Student: The target is a CBM6 domain-containing protein from Halobacteria: MSHRANYATLYLGVQLAPERRVLDLDWATNVGDTTDVYEFEVPTDDAQDAYVGLQAFDVGEYGHEIEVNGEPLSGFDIPPNDGWQYWVDTLTDVTLREGTNTLRIRRDPDSRDAFAVGTVTVHWKEPDGSI

The starting binder is an antibody Fv: VH: QVQLQQPGAELVRPGASVKLSCKASGYNFKYYYMNWFKQRPDQGLEWIGRIDPKNGETHYNQKFKDKAILTVDRSSSTAYMQLSSLTSEDSAVYYCTRQKVGRFIIPRLYYWGQGTSVTVSS VL: DVVMTQTPLSLPVSLGDQASISCRSSQTVLQINGDSNLHWYLQKPGQSPKLLIYKASSQASGVPDRFSGSGSGTDFTLKISRVEAEDLGVYFCSQIGPDSVTFGGGTKLEIK

Computed backbone of the complex, before any changes:
């Protein structure tokens, strides 16, 4: 069966910080512990080999979560790093569905870590329906 | 907001059993271990055991393996601990507390229930 | 089991004093990644425990800066730079292992 790559792009541009730790970033509004729910469209019920990529800034600790369709990704393990990084993780425990899918990021509420998220991309393979 | 809600008190007779509840809200229940602790007045905390709500797997402190049975009901996001053959030694406050699970996460216990005071009275 | 031994058992202070509480584990709590499996809690009367410090020195969210933790291996210290009335209660250290979870016996911080 033939497959092709597809993707969605989500422009978050926010930071997740406790009030005393807000990063001095003009472009990133602080949303506290949890982002809004971001929606993206998947045109198939047979999406395969999905993965997410994200821009992260000033991640200080492990323990933050990214949720797809309400399910946290197992192994969300962006290493601590000062400044910008681009990180990729597979969606091995999450099934994308035809139509609207959701993404949300959560800061670990028991830590003081503050970080920012830029652009998030979701990638998958889909059946080649061109006949 | 994460909450672990426990009943405030239970009064039980010696030799009976009691089933304590811990109702979770504000998070995805099946992705966090639930731990249980015993605390007698003016004493430290004793770990009873933990349960993985994803699959029901349990791990007990050996001291409590014949005293406590841990279960979960994922549909109601509720953890349970059944204590059997109660004696005065079982009179204590019992806490539930969740544990974040992660490959690179050092476990710690941030969110706690308010505790259930169990009194075993003849 | 990893035994956690705290000293002192009781620590009388005046408000504004510095306080120091020690915790010793019977075996190392240092993990391969360099983090310590050592955490500090405060339990105020009638309340559940509250996480103060995790991984020996990281402050939990909502915890004032006057609380600090230090140490490694088997010997750990919690310090309070200026004790306030809200800090009174019983302090516990703990470790959370795959096969056992143990807390120290507690240190009661009280007004002299």
């Amino acid at each position: 069966m033939s497959h092709r790559a597809n993707y969605a792009t989500l422009y978050l541009g926010v930071q997740l910080a406790p009030e005393r730790r807000v990063l001095d970033l003009d472009w990133a509004t602080n949303v506290g512990d949890t982002t809004d729910v971001y929606e993206f469209e998947v045109p198939t019920d047979d999406a395969q080999d999905a993965y997410v990529g994200l821009q992260a800034f000033d991640v200080g600790e492990y323990g933050h979560e990214i949720e797809v369709n309400g399910e946290p990704l197992s192994g969300f393990d962006i290493p601590p790093n000062d400044g910008w990084q681009y990180w990729v993780d597979t969606l091995t425990d999450v099934t994308l569905r035809e139509g609207t899918n959701t993404l949300r990021i959560r800061r670990d509420p028991d830590s003081r870590d503050a970080f920012a998220v830029g652009t998030v991309t979701v990638h998958w393979k889909e059946p080649d329906g061109s006949i | 907001q994460v909450q672990l809600q426990q009943p405030g008190a239970e009064l039980v007779r010696p030799g009976a059993s009691v089933k304590l509840s811990c109702k979770a809200s504000g998070y995805n229940f099946k992705y966090y271990y639930m731990n249980w602790f015993k605390q007698r007045p003016d004493q430290g905390l004793e770990w009873i055991g933990r349960i993985d709500p994803k699959n029901g797997e349990t791990h007990y402190n050996q001291k409590f393996k014949d005293k406590a049975i841990l279960t979960v009901d994922r549909s109601s996001s509720t953890a349970y601990m059944q204590l059997s053959s109660l004696t005065s030694e079982d009179s204590a406050v019992y806490y539930c507390t969740r544990q974040k699970v992660g490959r690179f996460i050092i476990p710690r216990l941030y969110y706690w229930g308010q505790g259930t005071s169990v009194t075993v009275s003849s | 089991d990893v035994v956690m031994t705290q000293t002192p058992l009781s620590l009388p202070v005046s408000l504004g004093d510095q306080a120091s509480i020690s915790c010793r584990s019977s075996q190392t709590v240092l993990q391969i990644n360099g983090d310590s499996n050592l955490h500090w809690y405060l339990q105020k009367p009638g309340q559940s425990p509250k996480l103060l410090i995790y991984k020996a020195s990281s402050q939990a969210s909502g915890v004032p800066d006057r609380f600090s933790g230090s140490g490694s291996g088997t010997d750990f210290t919690l310090k309070i730079s200026r004790v306030e009335a809200e800090d009174l209660g019983v302090y516990f250290c703990s470790q959370i292992g795959p096969d056992s979870v143990t807390f120290g016996g507690g240190t009661k911080l009280e007004i002299k």

How does it sit?

Tutor: Its heavy chain (HC) lays CDR-H3 across two acidic target loops, around Glu61 and Asp110, while CDR-H1 reaches the target's Glu71 and Pro72. The light chain (LC) meets the target's Glu61 and Arg112. All structures and outcomes here are computed, not measured. Numbering is sequential along each chain, and residues without HC or LC belong to the target.

Student: The first candidate combines HC N28T, Y31R, I106V and Y110R. HC Asn28 hydrogen-bonds to the Gly70 backbone, HC Tyr31 touches Glu71 and Pro72, HC Ile106 has no steady partner, and HC Tyr110 rests on Asp110. What happens?

Tutor: Binding is predicted to weaken greatly, and no reliable pose emerges. Losing two contacting rings may matter, but no edit can be singled out.

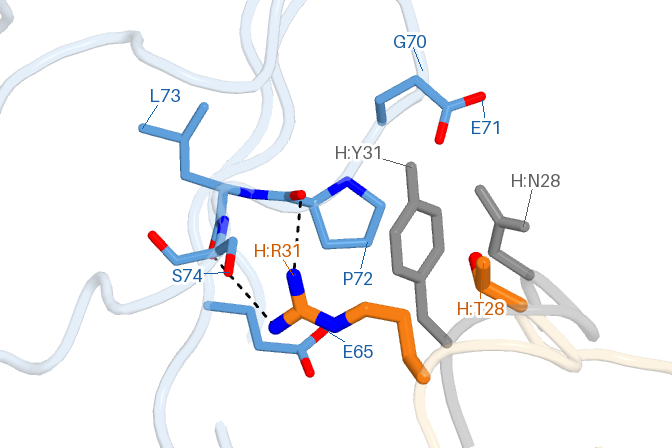
HC Y31R and N28T near target Gly70, Glu71 and Pro72, with old side chains gray, new ones orange and target residues blue. Each close-up shows one of several predicted models, with close polar atoms joined by dashes; the discussion ignores those that don't recur across predictions.

Student: What about HC F104Y, I105M and Y110L with LC Y54P? HC Phe104 touches Tyr62 and Asp77, HC Ile105 meets Gly63, HC Tyr110 meets Asp110, and LC Tyr54 hydrogen-bonds to Glu61 and touches Ser111.

Tutor: This is predicted to weaken binding. The HC replacements keep their partners, but LC Pro54 loses contact and the pose shifts. Proline's lack of a hydrogen-bond donor may contribute.

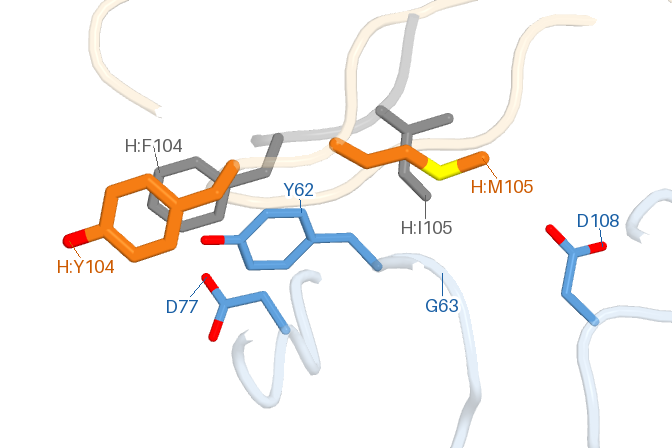
HC I105M and F104Y near target Tyr62, Gly63 and Asp77.

Student: HC Arg108 forms salt bridges with Asp108 and Asp110. How does HC R108K fare?

Tutor: It is predicted to weaken binding sharply, leaving the binder's placement uncertain. The charge is unchanged, so arginine's broad, branched tip probably matters.

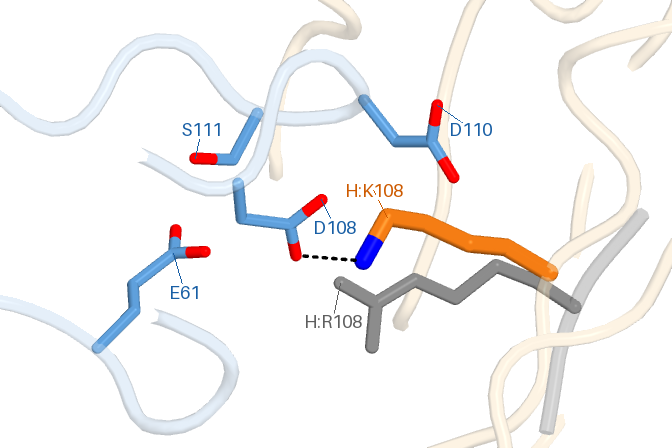
HC R108K near target Glu61, Asp108 and Asp110.

Student: HC Tyr111 lies against Pro109. And with HC Y111F?

Tutor: That is predicted to strengthen binding and becomes the baseline, the design that later edits build on. The ring stays on Pro109, suggesting the hydroxyl is dispensable, while LC Ser61 stops packing against Asp110. These contacts don't explain the gain.

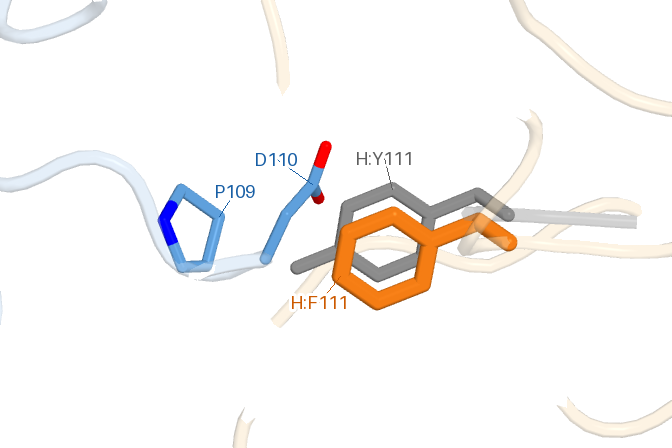
HC Y111F beside target Pro109 and Asp110.

Student: HC Y110W changes the ring resting on Asp110. What follows?

Tutor: Binding is predicted to strengthen, so the edit is kept. HC Trp110 covers both Asp110 and Ser111, and that broader surface probably helps. Nearby, HC Arg98 pairs with Asp110 and HC Arg108 moves a salt bridge from Asp110 to Glu61, though HC Tyr32 loses its bond to Glu65.

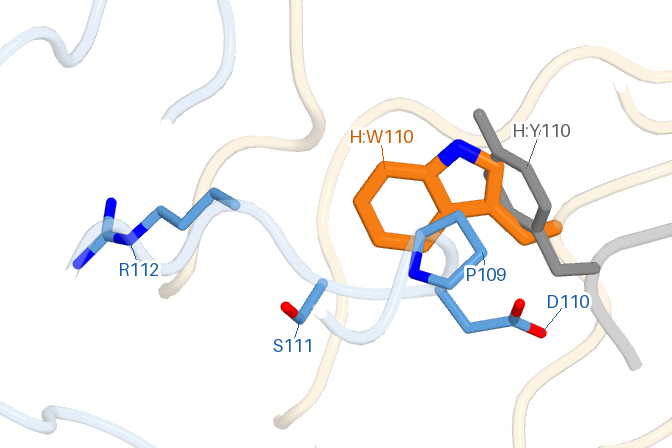
HC Y110W beside target Asp110 and Ser111.

Student: HC Ile105 now touches Tyr62, and LC Lys55 forms a salt bridge with Glu61. What do HC I105F and LC K55N do?

Tutor: They are predicted to weaken binding severely, with no dependable pose. Crowding by the ring or the loss of a positive charge could be responsible.

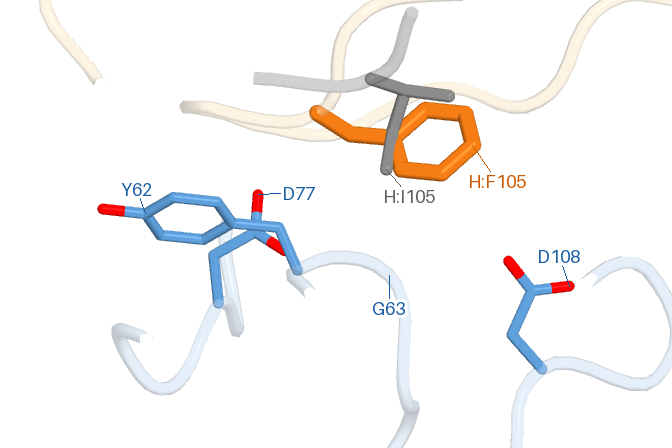
HC I105F near target Tyr62 and Gly63.

Student: Consider HC K100T, R108Y and F111Y with LC Y54F. HC Lys100 contacts Gly63, Glu65 and Asp108; HC Arg108 holds Glu61, Asp108 and Asp110; HC Phe111 touches Pro109 and Asp110; and LC Tyr54 meets Glu61, Ser111 and Arg112.

Tutor: Predicted binding weakens greatly, and the binder cannot be placed with confidence. Removing two positive charges from an acidic site is a plausible cause, though the edits aren't separated.

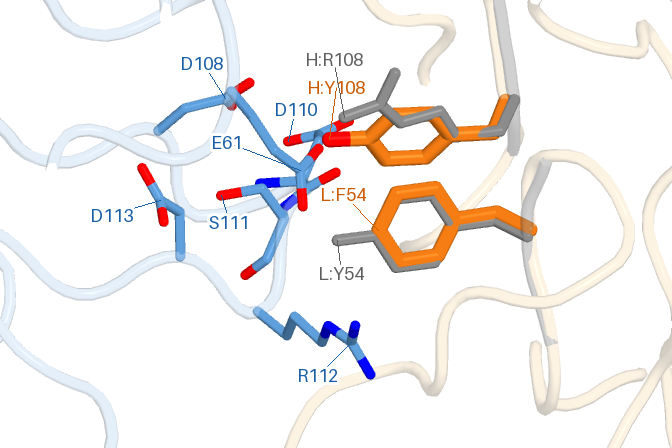
HC R108Y and LC Y54F, laid onto the baseline pose, near target Glu61, Asp108 and Arg112.

Student: What if HC F111N alone replaces the ring on Pro109 and Asp110?

Tutor: It is predicted to weaken binding drastically, with no trustworthy pose. Small, polar asparagine presumably cannot cover proline as an aromatic face does.

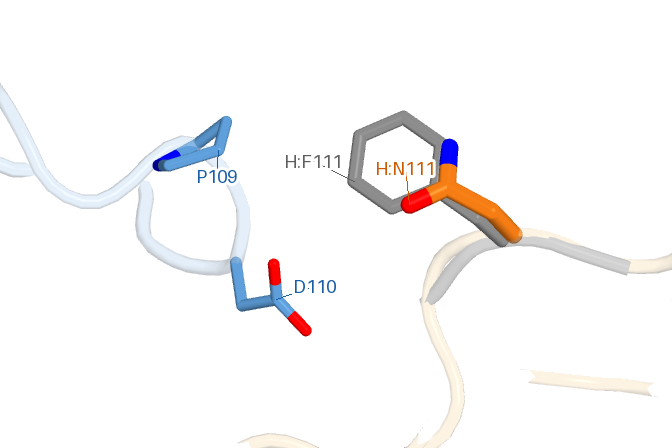
HC F111N, laid onto the baseline pose, beside target Pro109 and Asp110.

Student: HC Phe104 leans on Tyr62 and Asp77. How about HC F104M?

Tutor: Binding is predicted to weaken. Methionine keeps only Tyr62, although HC Arg103 gains a salt bridge with Asp77. A flat ring may fit here better than a flexible chain.

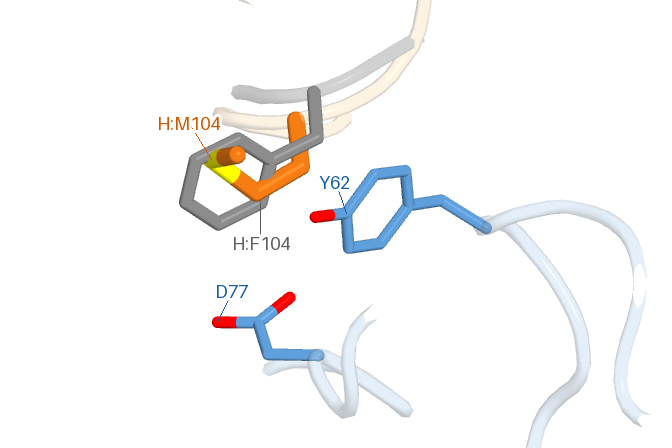
HC F104M beside target Tyr62 and Asp77.

Student: Take HC I105M with W110R. HC Ile105 touches Tyr62, and HC Trp110 covers Asp110 and Ser111.

Tutor: The pair is predicted to weaken binding greatly, leaving the pose unresolved. Both candidates with HC Arg110 fare badly, hinting that charge cannot replace the ring, but both carry other edits.

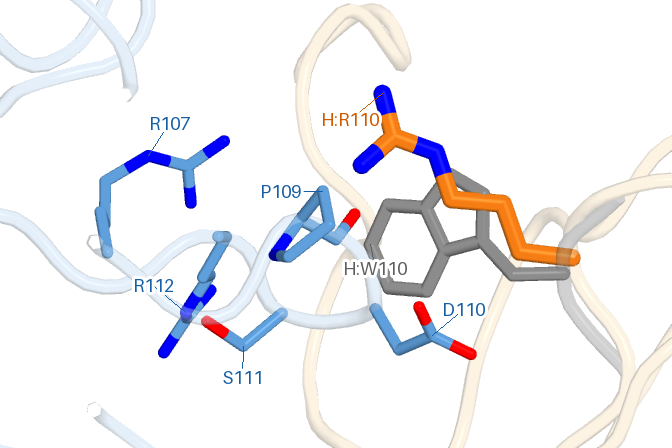
HC W110R, laid onto the baseline pose, near target Asp110 and Ser111.

Student: LC Ser58 touches Arg112. What does LC S58E do?

Tutor: Predicted binding is about the same, so the baseline stays. Glutamate adds a salt bridge with Arg112, perhaps offset by the cost of stripping water from both charges.

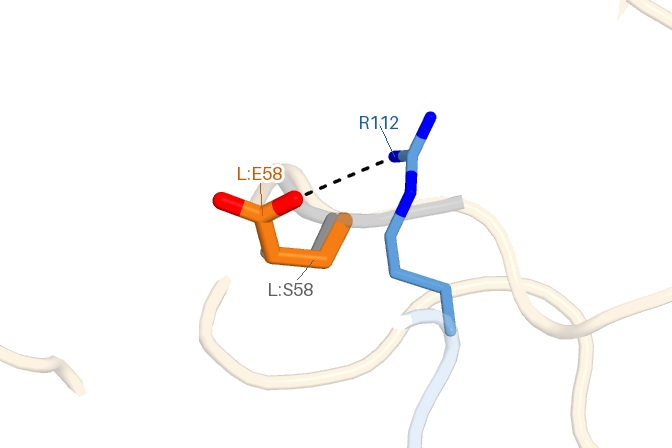
LC S58E beside target Arg112.

Student: HC Arg108 pairs with Glu61 and Asp108 and hydrogen-bonds to the Asp110 backbone. What about HC R108I?

Tutor: That is predicted to weaken binding sharply, and no clear pose results. Isoleucine can make none of those polar bonds, which likely explains it.

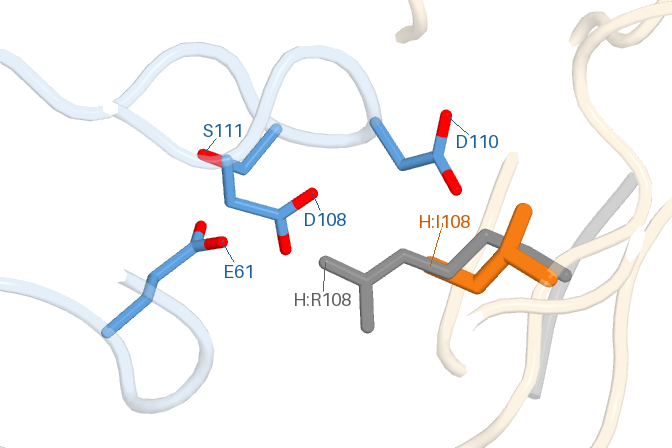
HC R108I near target Glu61, Asp108 and Asp110.

Student: And HC N28P, Y31D and R108G with LC S61T? HC Asn28 grazes Pro72, HC Tyr31 contacts Glu71 and Pro72, HC Arg108 has those same three partners, and LC Ser61 brushes Pro18, Ser111 and Arg112.

Tutor: Binding is predicted to weaken greatly. LC Thr61 settles against Pro18 and Arg112, but none of the new HC residues holds a contact. Losing HC Arg108 probably contributes, given its single edits.

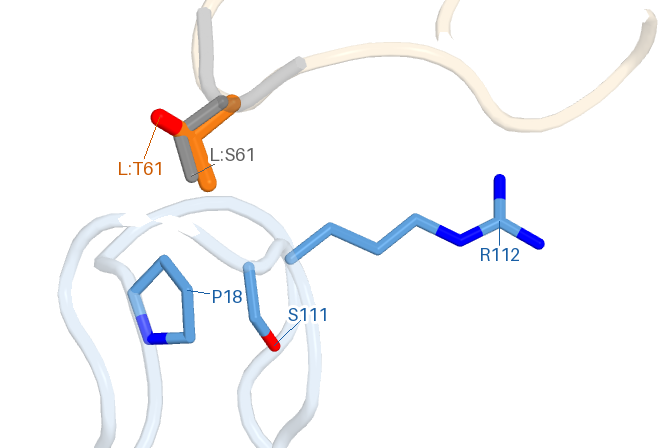
LC S61T near target Pro18, Ser111 and Arg112.

Student: How does HC R108K fare on this baseline, where the arginine holds Glu61, Asp108 and Asp110?

Tutor: It is predicted to weaken binding here too. Lysine keeps the Asp110 backbone bond but neither salt bridge, again suggesting that shape matters alongside charge.

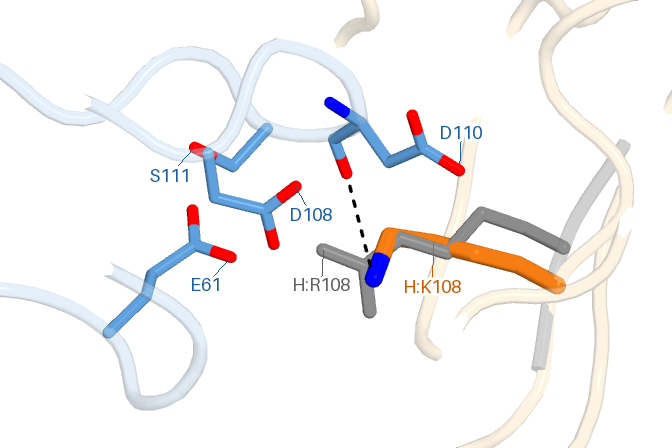
HC R108K among target Glu61, Asp108, Asp110 and Ser111.

Student: What about HC N28F with LC S61D? HC Asn28 only skims Pro72, as LC Ser61 does Pro18, Ser111 and Arg112.

Tutor: They are predicted to strengthen binding, and both enter the baseline. HC Phe28 lies against Glu67 and Pro72, and LC Asp61 against Pro18, while HC Phe104 leaves Asp77. Firmer packing at either site could explain the gain.

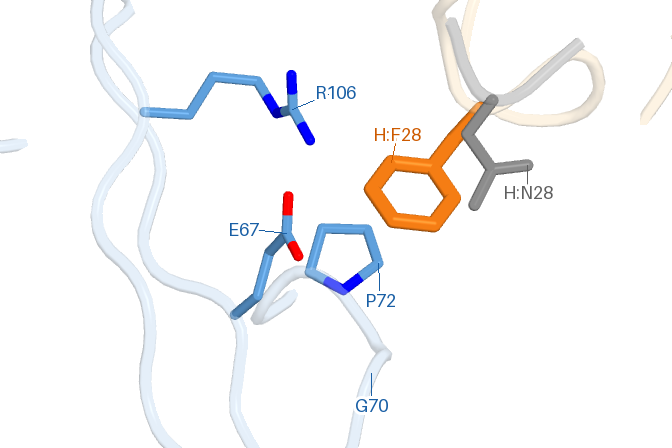
HC N28F near target Glu67 and Pro72.

Student: HC Trp110 covers Asp110 and Ser111. What happens with HC W110Y?

Tutor: The reversal is predicted to weaken binding greatly. Tyrosine reaches only Asp110 and the pose shifts, so the larger ring seems to steady the interface.

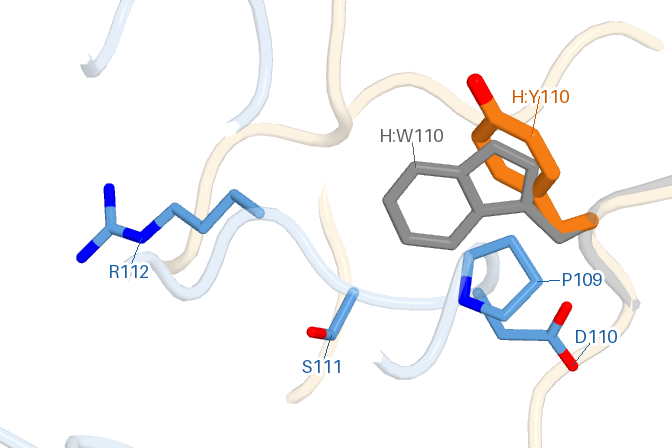
HC W110Y beside target Asp110 and Ser111.

Student: Consider HC G102R, I105V and F111W with LC S58T. HC Gly102 has no steady partner, HC Ile105 touches Tyr62, HC Phe111 meets Pro109 and Asp110, and LC Ser58 grazes Arg112.

Tutor: This is predicted to strengthen binding, and all four are kept. HC Arg102 forms a salt bridge with Asp77 and hydrogen-bonds to the backbones of Gly63, His64 and Phe76. HC Trp111 hydrogen-bonds to Asp110 and the Pro109 backbone, HC Val105 keeps Tyr62, and LC Thr58 rests on Arg112. Asp108 now pairs with HC Lys100 instead of HC Arg108. The new polar bonds plausibly help, but no single edit can take the credit.

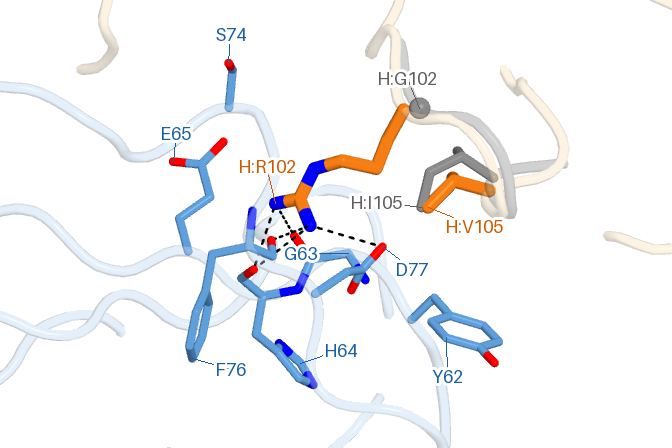
HC G102R and I105V near target Tyr62, Gly63, His64, Phe76 and Asp77.

Student: Which design is best overall?

Tutor: That one, predicted to bind far more strongly than the start and modelled with a confident interface. It carries HC N28F, G102R, I105V, Y110W and Y111W with LC S58T and S61D: VH: QVQLQQPGAELVRPGASVKLSCKASGYFFKYYYMNWFKQRPDQGLEWIGRIDPKNGETHYNQKFKDKAILTVDRSSSTAYMQLSSLTSEDSAVYYCTRQKVRRFVIPRLWWWGQGTSVTVSS VL: DVVMTQTPLSLPVSLGDQASISCRSSQTVLQINGDSNLHWYLQKPGQSPKLLIYKASTQADGVPDRFSGSGSGTDFTLKISRVEAEDLGVYFCSQIGPDSVTFGGGTKLEIK

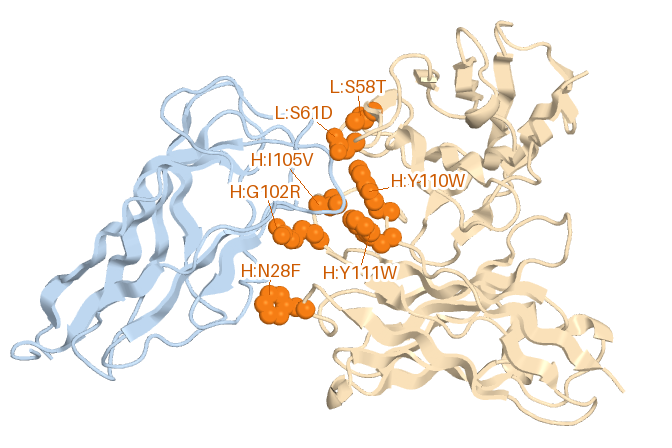
The whole final complex, target pale blue and binder pale orange, with side chains that differ from the start as orange spheres.

Student: So what does this target want from a binder?

Tutor: The predictions favor a CDR-H3 that combines positive charges with aromatic rings. Single edits support HC Arg108 among the acidic loops, HC Trp110 over Asp110 and Ser111, HC Phe104 on Tyr62, and a ring at HC 111 against Pro109. Grouped edits and contacts lend less certain support to HC Lys100 by Glu65, HC Arg102 by Asp77, HC Phe28 on Pro72, and LC Tyr54 and LC Lys55 by Glu61.

They disfavor replacing HC Arg108, even with lysine, shrinking HC Trp110, or trading the CDR-H3 rings for flexible or small polar side chains.